The target is a muscle fatty acid-binding protein from Pectinidae, the scallop family. Proteins of this kind are small β-barrels that carry lipids in an internal cavity beneath a short helical lid.

Target sequence: MAVLNGKWKLASVDNFAPYLDAIGASGEDKQRGLQGLSADHNIVQEITIDGTSVTIKTTTPLGSTESKATIGQEADQKSMDGRDLKVTYTIDGNSLVESQTGAYTSTNTRSVSGSEMIMTMTSGGVTTTRKYNKQ

The site spans two neighbouring regions. One is a strand-and-loop stretch from K57 to T65, with P61 and L62 at its exposed turn and N42 and V44 close by. The other is the helical region from L20 to L37, together with the loop residues M80 and D81. The surface is mixed: threonines, a few greasy side chains, and charged residues such as K7, K9, D29, R32 and D81.

The binder is an antibody Fv. Its residues carry the prefix H: for the heavy chain or L: for the light chain and are numbered sequentially along each chain; target residues have no prefix.

Starting design: VH: EVKLDETGGGLVQPGRPMKLSCVASGFTFSDYFMNWVRQSPEKGLEWVAQILNPDMSYETYYSDSVKGRFTISRDDSKSSVYLQMNNLRAEDMGIYYCTSLRDAFDYWGQGTLVTVSA VL: DVVMTQTPLSLPVSLGDQASISCRSSQSSLSFDGPSFLHWYLQKPGQSPKLLIYKVSNRASGVPDRFSGSGSGTDFTLKISRVEAEDLGVYFCSQSFQFPITFGGGTKLEIK

In the starting model, the heavy chain covers the turn and its surroundings. H:F33, H:L52 and H:Y61 pack on P61, H:M56 reaches N42, V44 and T60, and H:D55 forms a salt bridge with K7. The light chain spans both regions: L:F37, L:F99 and L:I101 sit on L62, while L:L30 and L:F32 meet the helical side. Everything here, structures and outcomes alike, is computed by a prediction model, and no experiment has checked it.

Each trial mutates the parent sequence, meaning the best design so far, and is compared with it.

Trial 1 combines L:D33S in CDR-L1 with L:F99L in CDR-L3. Predicted binding is unchanged, and the parent sequence stays. L:D33 hydrogen-bonds to T65 and packs against it; the smaller serine hardly reaches that threonine. At position 99, leucine keeps the contact with L62 but gives up P61. L:S96 and L:I101 also lose contacts with L62. Serine and leucine are both less bulky than what they replace, which probably explains the thinner contacts, though not why the score holds steady.

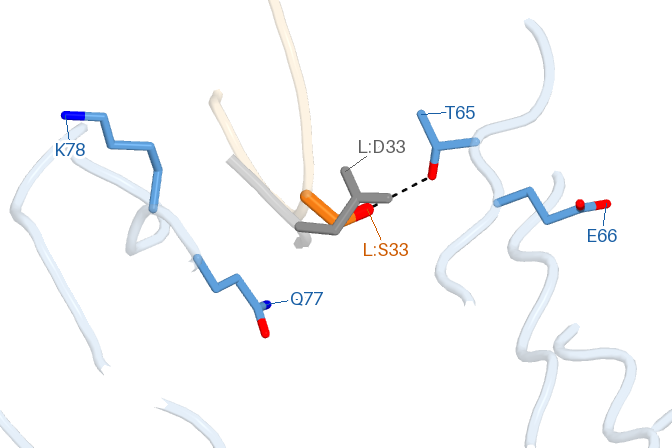
L:D33S beside T65, E66, Q77 and K78, with the old side chain in gray, the new one in orange and the target's residues in blue. In every panel, a dashed line is a polar contact in that particular model; a bond that most other predictions lack is treated as absent in the text.

Trial 2 pairs L:L30Y with L:G34V, both in CDR-L1. The pair is predicted to be tolerated, with no real change, so the parent sequence is kept. L:L30 packs on R32 and D81. Tyrosine packs on G82 instead, while its backbone hydrogen-bonds to R32. L:G34 has no lasting contact, whereas valine packs on L37 and T60. In exchange, L:F37 loses L62 and G63, and L:S96 loses its hydrogen bond to the backbone of L62. New contacts offset by lost ones may be why the result is level.

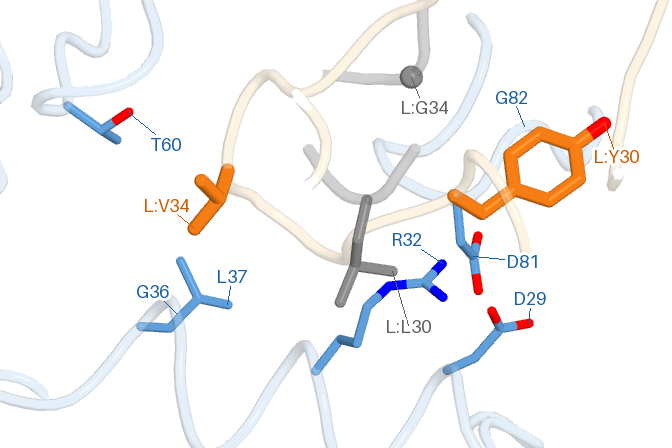
L:L30Y and L:G34V near D29, R32, G36, L37, T60, D81 and G82.

Trial 3 joins L:D33L in CDR-L1 with L:Q98V in CDR-L3. The double mutant is superior by the score and becomes the new parent sequence. L:D33 has one partner, T65. Leucine packs on T58, T60 and T65, whose side chains each carry a methyl group, so a greasy residue plausibly suits this spot better than a charged one. Position 98 only grazes R32 and L62 with either residue. Nearby, L:F32 gains D29 and D81, though L:S96 loses its bond to L62. Leucine looks like the likelier contributor, but the two mutations are not separated.

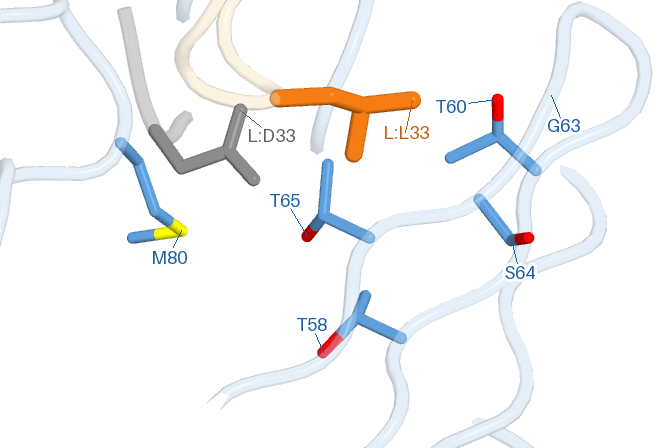
L:D33L near T58, T60, G63, S64, T65 and M80, with the old binder laid onto the new pose.

Trial 4 brings together H:L52P in CDR-H2 and L:L33F in CDR-L1. Their combined effect is neutral by the score, and the parent sequence remains. H:L52 packs on P61, a contact that proline gives up, while neighbouring H:Q50 now packs there. L:F33 covers the same three threonines as L:L33, and its backbone adds a hydrogen bond to T65. Phenylalanine is also hydrophobic, which probably lets it stand in for leucine here.

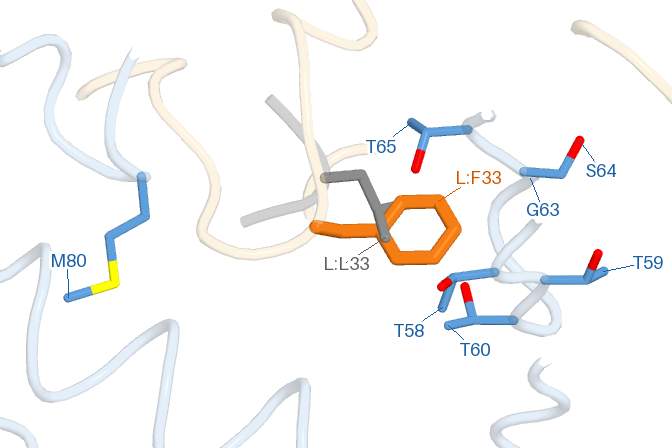
L:L33F near T58, T59, T60, G63, S64, T65 and M80.

Trial 5 makes H:F33Y in CDR-H1 and L:S96V in CDR-L3. This combination is predicted to bind more weakly than the parent sequence, which is retained. H:F33 packs on T59, T60 and P61. Tyrosine keeps T60 and P61 and hydrogen-bonds to the backbone of T60, but drops T59. L:V96 packs on L62, which serine only grazes. Meanwhile L:F32 loses D29 and D81. The mutated positions hold their contacts fairly well, so the lost light-chain contacts on the helical side are a possible reason for the decline, not a proven one.

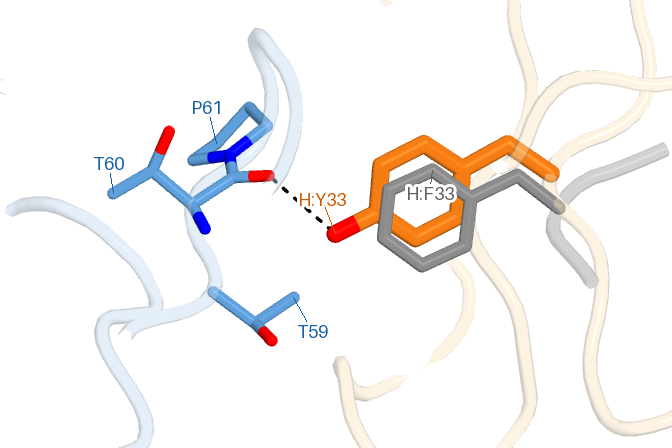
H:F33Y near T59, T60 and P61.

Trial 6 combines H:L52K in CDR-H2 with L:F99W in CDR-L3. The pair is predicted to be strongly damaging, and the parent sequence stays. Before the change, H:L52 packs on P61 and L:F99 packs on P61 and L62. Afterward the model is too uncertain to read any contacts from. Lysine swaps a greasy side chain for a charged one beside a proline, a poor chemical match, but the larger tryptophan could equally be at fault.

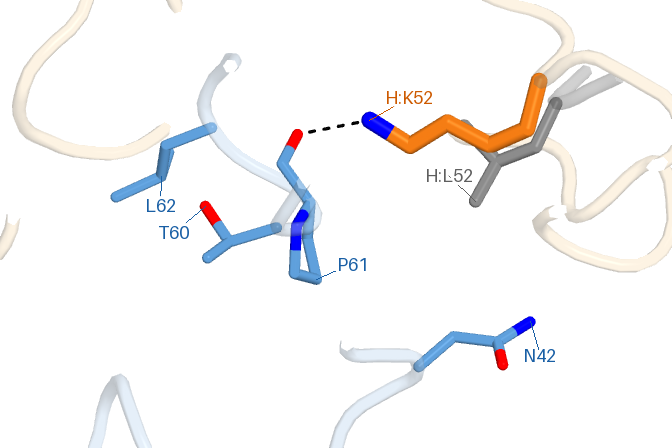
H:L52K near N42, T60, P61 and L62.

Trial 7 has H:F33V in CDR-H1 and L:F32L in CDR-L1. It is inferior by the score, so the parent sequence is unchanged. H:F33 loses all its lasting contacts on becoming valine, and H:M56 drops T60. L:F32 touches D29, R32, G33, L37, M80 and D81; leucine keeps only L37. Both mutations replace an aromatic ring with a smaller side chain, and the lost reach is the likely reason, with the blame undivided between them.

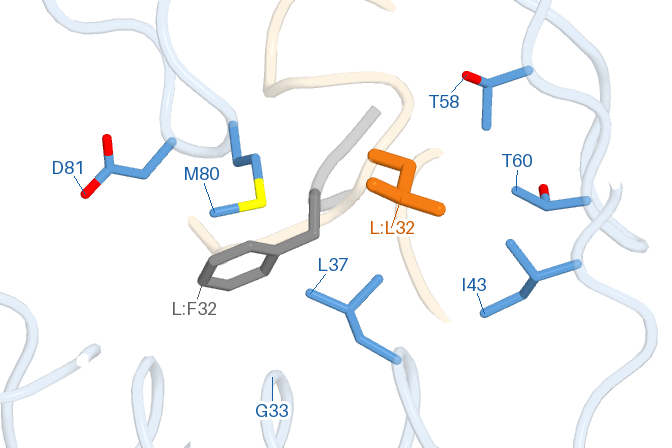
L:F32L near G33, L37, I43, T58, T60, M80 and D81.

Trial 8 puts H:M56N in CDR-H2 together with L:L30K in CDR-L1. Together they are expected to reduce affinity, and the parent sequence is kept. H:M56 packs on N42, V44, T59, T60 and P61, and its backbone hydrogen-bonds to N42. Asparagine only brushes K9, N42 and V44. L:K30 holds on to D81 but loses D29 and the backbone hydrogen bond to R32. Short, polar asparagine cannot replace methionine's long greasy side chain, which probably accounts for at least part of the drop.

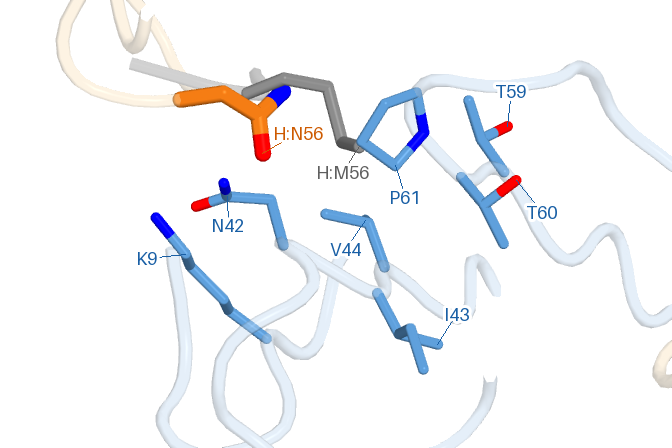
H:M56N near K9, N42, I43, V44, T59, T60 and P61.

Trial 9 joins H:E59Q in CDR-H2 and L:F32S in CDR-L1. Predicted binding is about equal to that of the parent sequence, which carries on. H:Q59 keeps the hydrogen bond to N42, as expected of a side chain similar in size and still polar. L:S32 retains R32 and L37 and meets G36, but loses D29, G33, M80 and D81. Such a loss might be expected to cost more; the contacts do not explain why it doesn't.

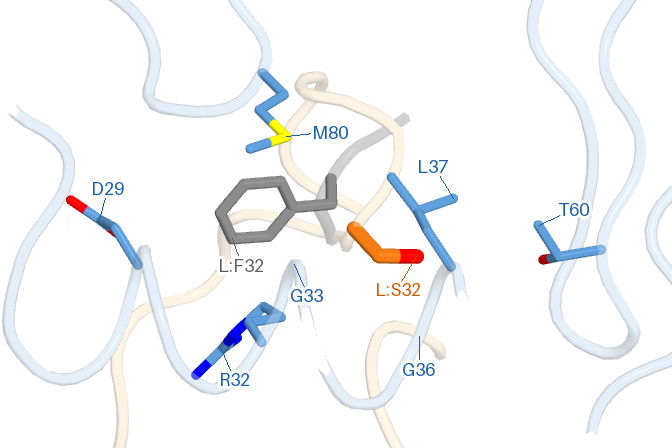
L:F32S near D29, R32, G33, G36, L37, T60 and M80.

Trial 10 combines H:F33H in CDR-H1 with H:R102Y in CDR-H3. It is predicted to bind more tightly and becomes the new parent sequence. H:H33 hydrogen-bonds to the backbone of T60 and still packs on P61, though it gives up T59. H:R102 only skims S64; tyrosine packs on it, and its backbone hydrogen-bonds there too. The hydrogen bond at position 33 cannot be the whole story, since H:F33Y makes one as well in a losing pair. Tyrosine's uncharged ring may suit S64, near K57, better than arginine does, but the two mutations arrive together.

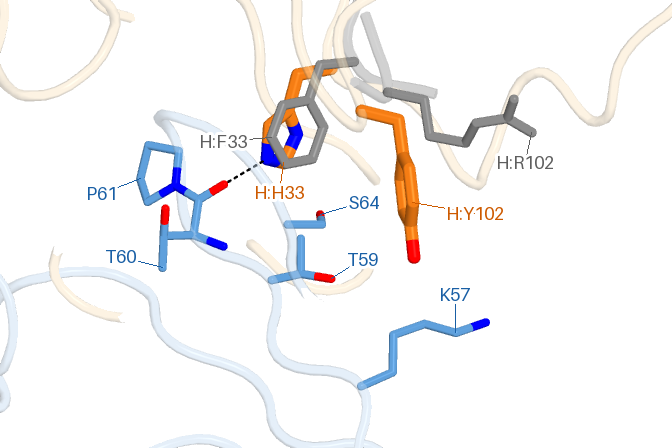
H:F33H and H:R102Y near K57, T59, T60, P61 and S64.

Trial 11 changes the same two positions, with H:H33W and H:Y102R. The result is far inferior by the score, and the parent sequence stands. H:W33 actually packs on more of the target, touching T59, T60, P61 and G63, but no longer hydrogen-bonds to T60. H:R102 loses every lasting contact with S64, and L:F37 lets go of L62. The loss at S64 is a plausible cause, because arginine brings back a positive charge near K57, but tryptophan's bulk may also contribute.

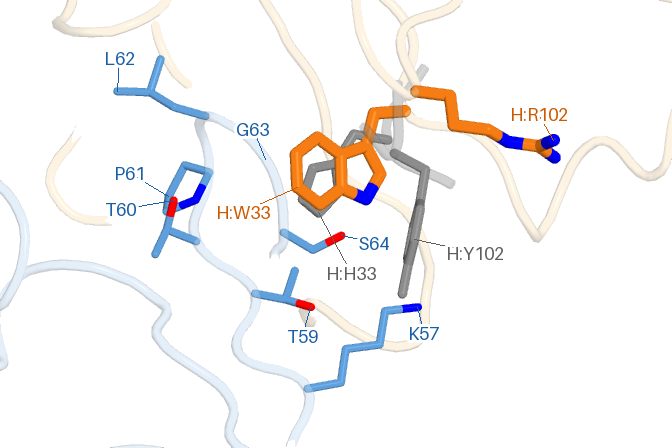
H:H33W and H:Y102R near K57, T59, T60, P61, L62, G63 and S64.

Trial 12 pairs L:F32W in CDR-L1 with L:F99H in CDR-L3. The pair is predicted to be advantageous, and it is carried forward as the parent sequence. In this parent, L:F32 packs only on R32 and L37. Tryptophan packs on L20, A25, D29, R32, G33, L37, M80 and D81, and its side chain hydrogen-bonds to the backbone of D29. L:H99 keeps L62 but loses P61. The large aromatic surface of tryptophan is the likelier source of the gain, although histidine's share is unknown.

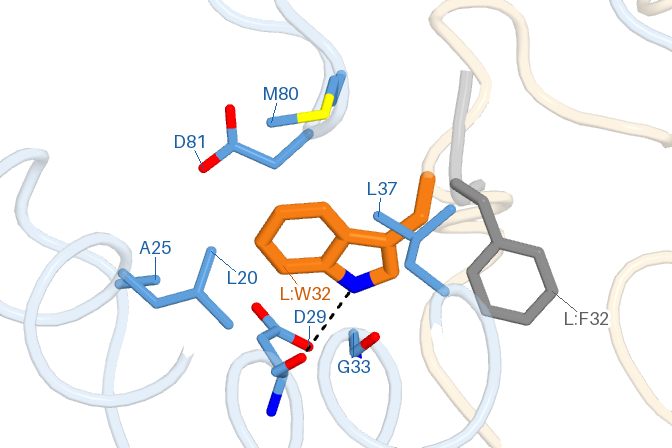
L:F32W near L20, A25, D29, G33, L37, M80 and D81.

Trial 13 makes L:S28R and L:F37Y, both in CDR-L1. Predicted binding is greatly reduced, so the parent sequence stays. On paper the contacts look richer: L:R28 forms a salt bridge with D29 and keeps the backbone hydrogen bond to R32, while L:Y37 still packs on L62 and G63 and adds a hydrogen bond to the backbone of S64. The only listed loss is L:P35 packing on T65. The contacts do not explain this result, a reminder that adding polar bonds does not guarantee a better prediction.

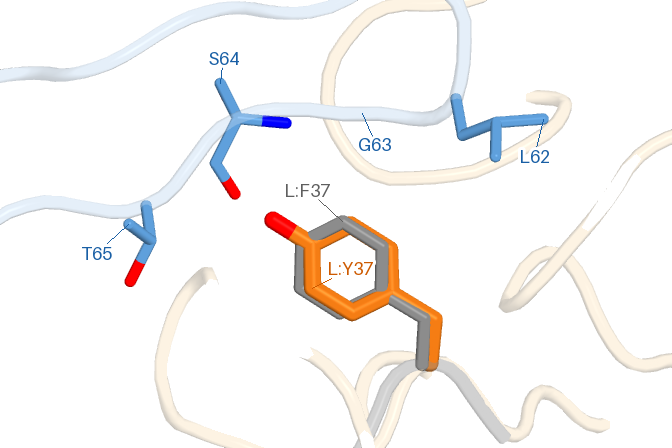
L:F37Y near L62, G63, S64 and T65.

Trial 14 combines H:Y102N in CDR-H3 with L:S29D in CDR-L1. The score shows no meaningful difference, and the parent sequence is retained. H:N102 keeps the backbone hydrogen bonds to S64 and adds hydrogen bonds to K57 and S64, replacing tyrosine's packing. L:S29 barely meets R32, and aspartate makes no lasting contact. Asparagine is polar and uncharged, which probably suits S64 and K57 well enough to make up for the missing ring.

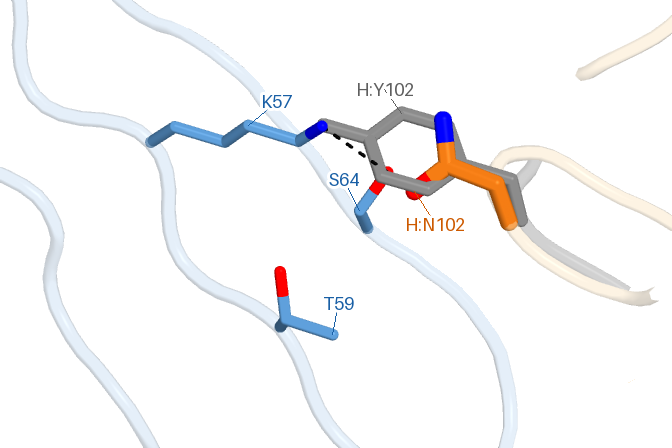
H:Y102N near K57, T59 and S64.

Trial 15 has L:L33D in CDR-L1 and L:V98I in CDR-L3. This pair is predicted to be severely damaging, and the parent sequence is kept. L:L33 packs on T58 and T60, with a backbone hydrogen bond to M80. Aspartate packs only on T65, and L:W32 loses L20 and A25. Position 98 stays marginal, with isoleucine just grazing L62. A charged side chain in place of a greasy one is the likely problem.

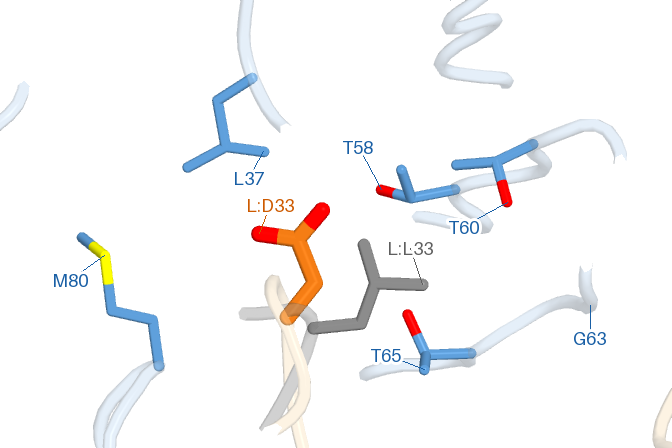
L:L33D near L37, T58, T60, G63, T65 and M80.

The best design is therefore the one from trial 12. It is far superior to the starting design by the score, and its modelled interface is confident. It carries H:F33H, H:R102Y, L:F32W, L:D33L, L:Q98V and L:F99H.

Final design: VH: EVKLDETGGGLVQPGRPMKLSCVASGFTFSDYHMNWVRQSPEKGLEWVAQILNPDMSYETYYSDSVKGRFTISRDDSKSSVYLQMNNLRAEDMGIYYCTSLYDAFDYWGQGTLVTVSA VL: DVVMTQTPLSLPVSLGDQASISCRSSQSSLSWLGPSFLHWYLQKPGQSPKLLIYKVSNRASGVPDRFSGSGSGTDFTLKISRVEAEDLGVYFCSQSFVHPITFGGGTKLEIK

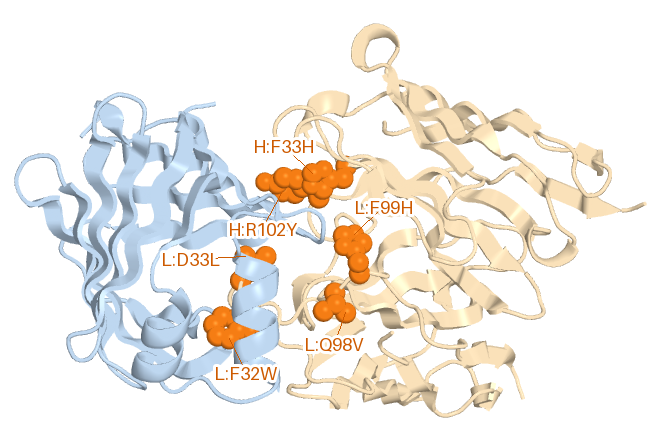
The whole final complex, with the target in pale blue, the binder in pale orange and the side chains that differ from the start as orange spheres.

What does this target want from a binder? On the helical side, the predictions favor a large aromatic residue at L:32, where tryptophan reaches from L20 to D81. The preference is not absolute, because serine is tolerated there in one pair. Next to it, L:33 faces the threonines and favors a hydrophobic side chain: leucine appears in a winning pair, phenylalanine holds level, and a return to aspartate accompanies a large loss.

Around the turn, H:33 is sensitive. Histidine is the only replacement found in a winning pair, while tyrosine, valine and tryptophan all appear in losing ones. At H:102, beside S64 and K57, uncharged tyrosine or asparagine looks preferable to arginine. H:56 seems to need a long, greasy side chain such as methionine to cover N42, V44 and the turn, though its one test shares the blame with L:L30K.

Some positions are more forgiving. H:59 accepts glutamine in place of glutamate, keeping its bond to N42. H:52 tolerates proline, but lysine belongs to a pair that fails badly. L:99 accepts leucine or histidine against L62, while tryptophan is suspect through that same failed pair. L:98 touches little, so it offers few clues.

The things to avoid, as the predictions have it, are a charge at L:33, arginine at H:102, and the combination of L:S28R with L:F37Y. Contact counting alone is also a poor guide: some of the weakest predictions come with extra contacts. Since every trial changes two positions at once, single-mutation tests would be the natural way to settle which residue matters in each pair.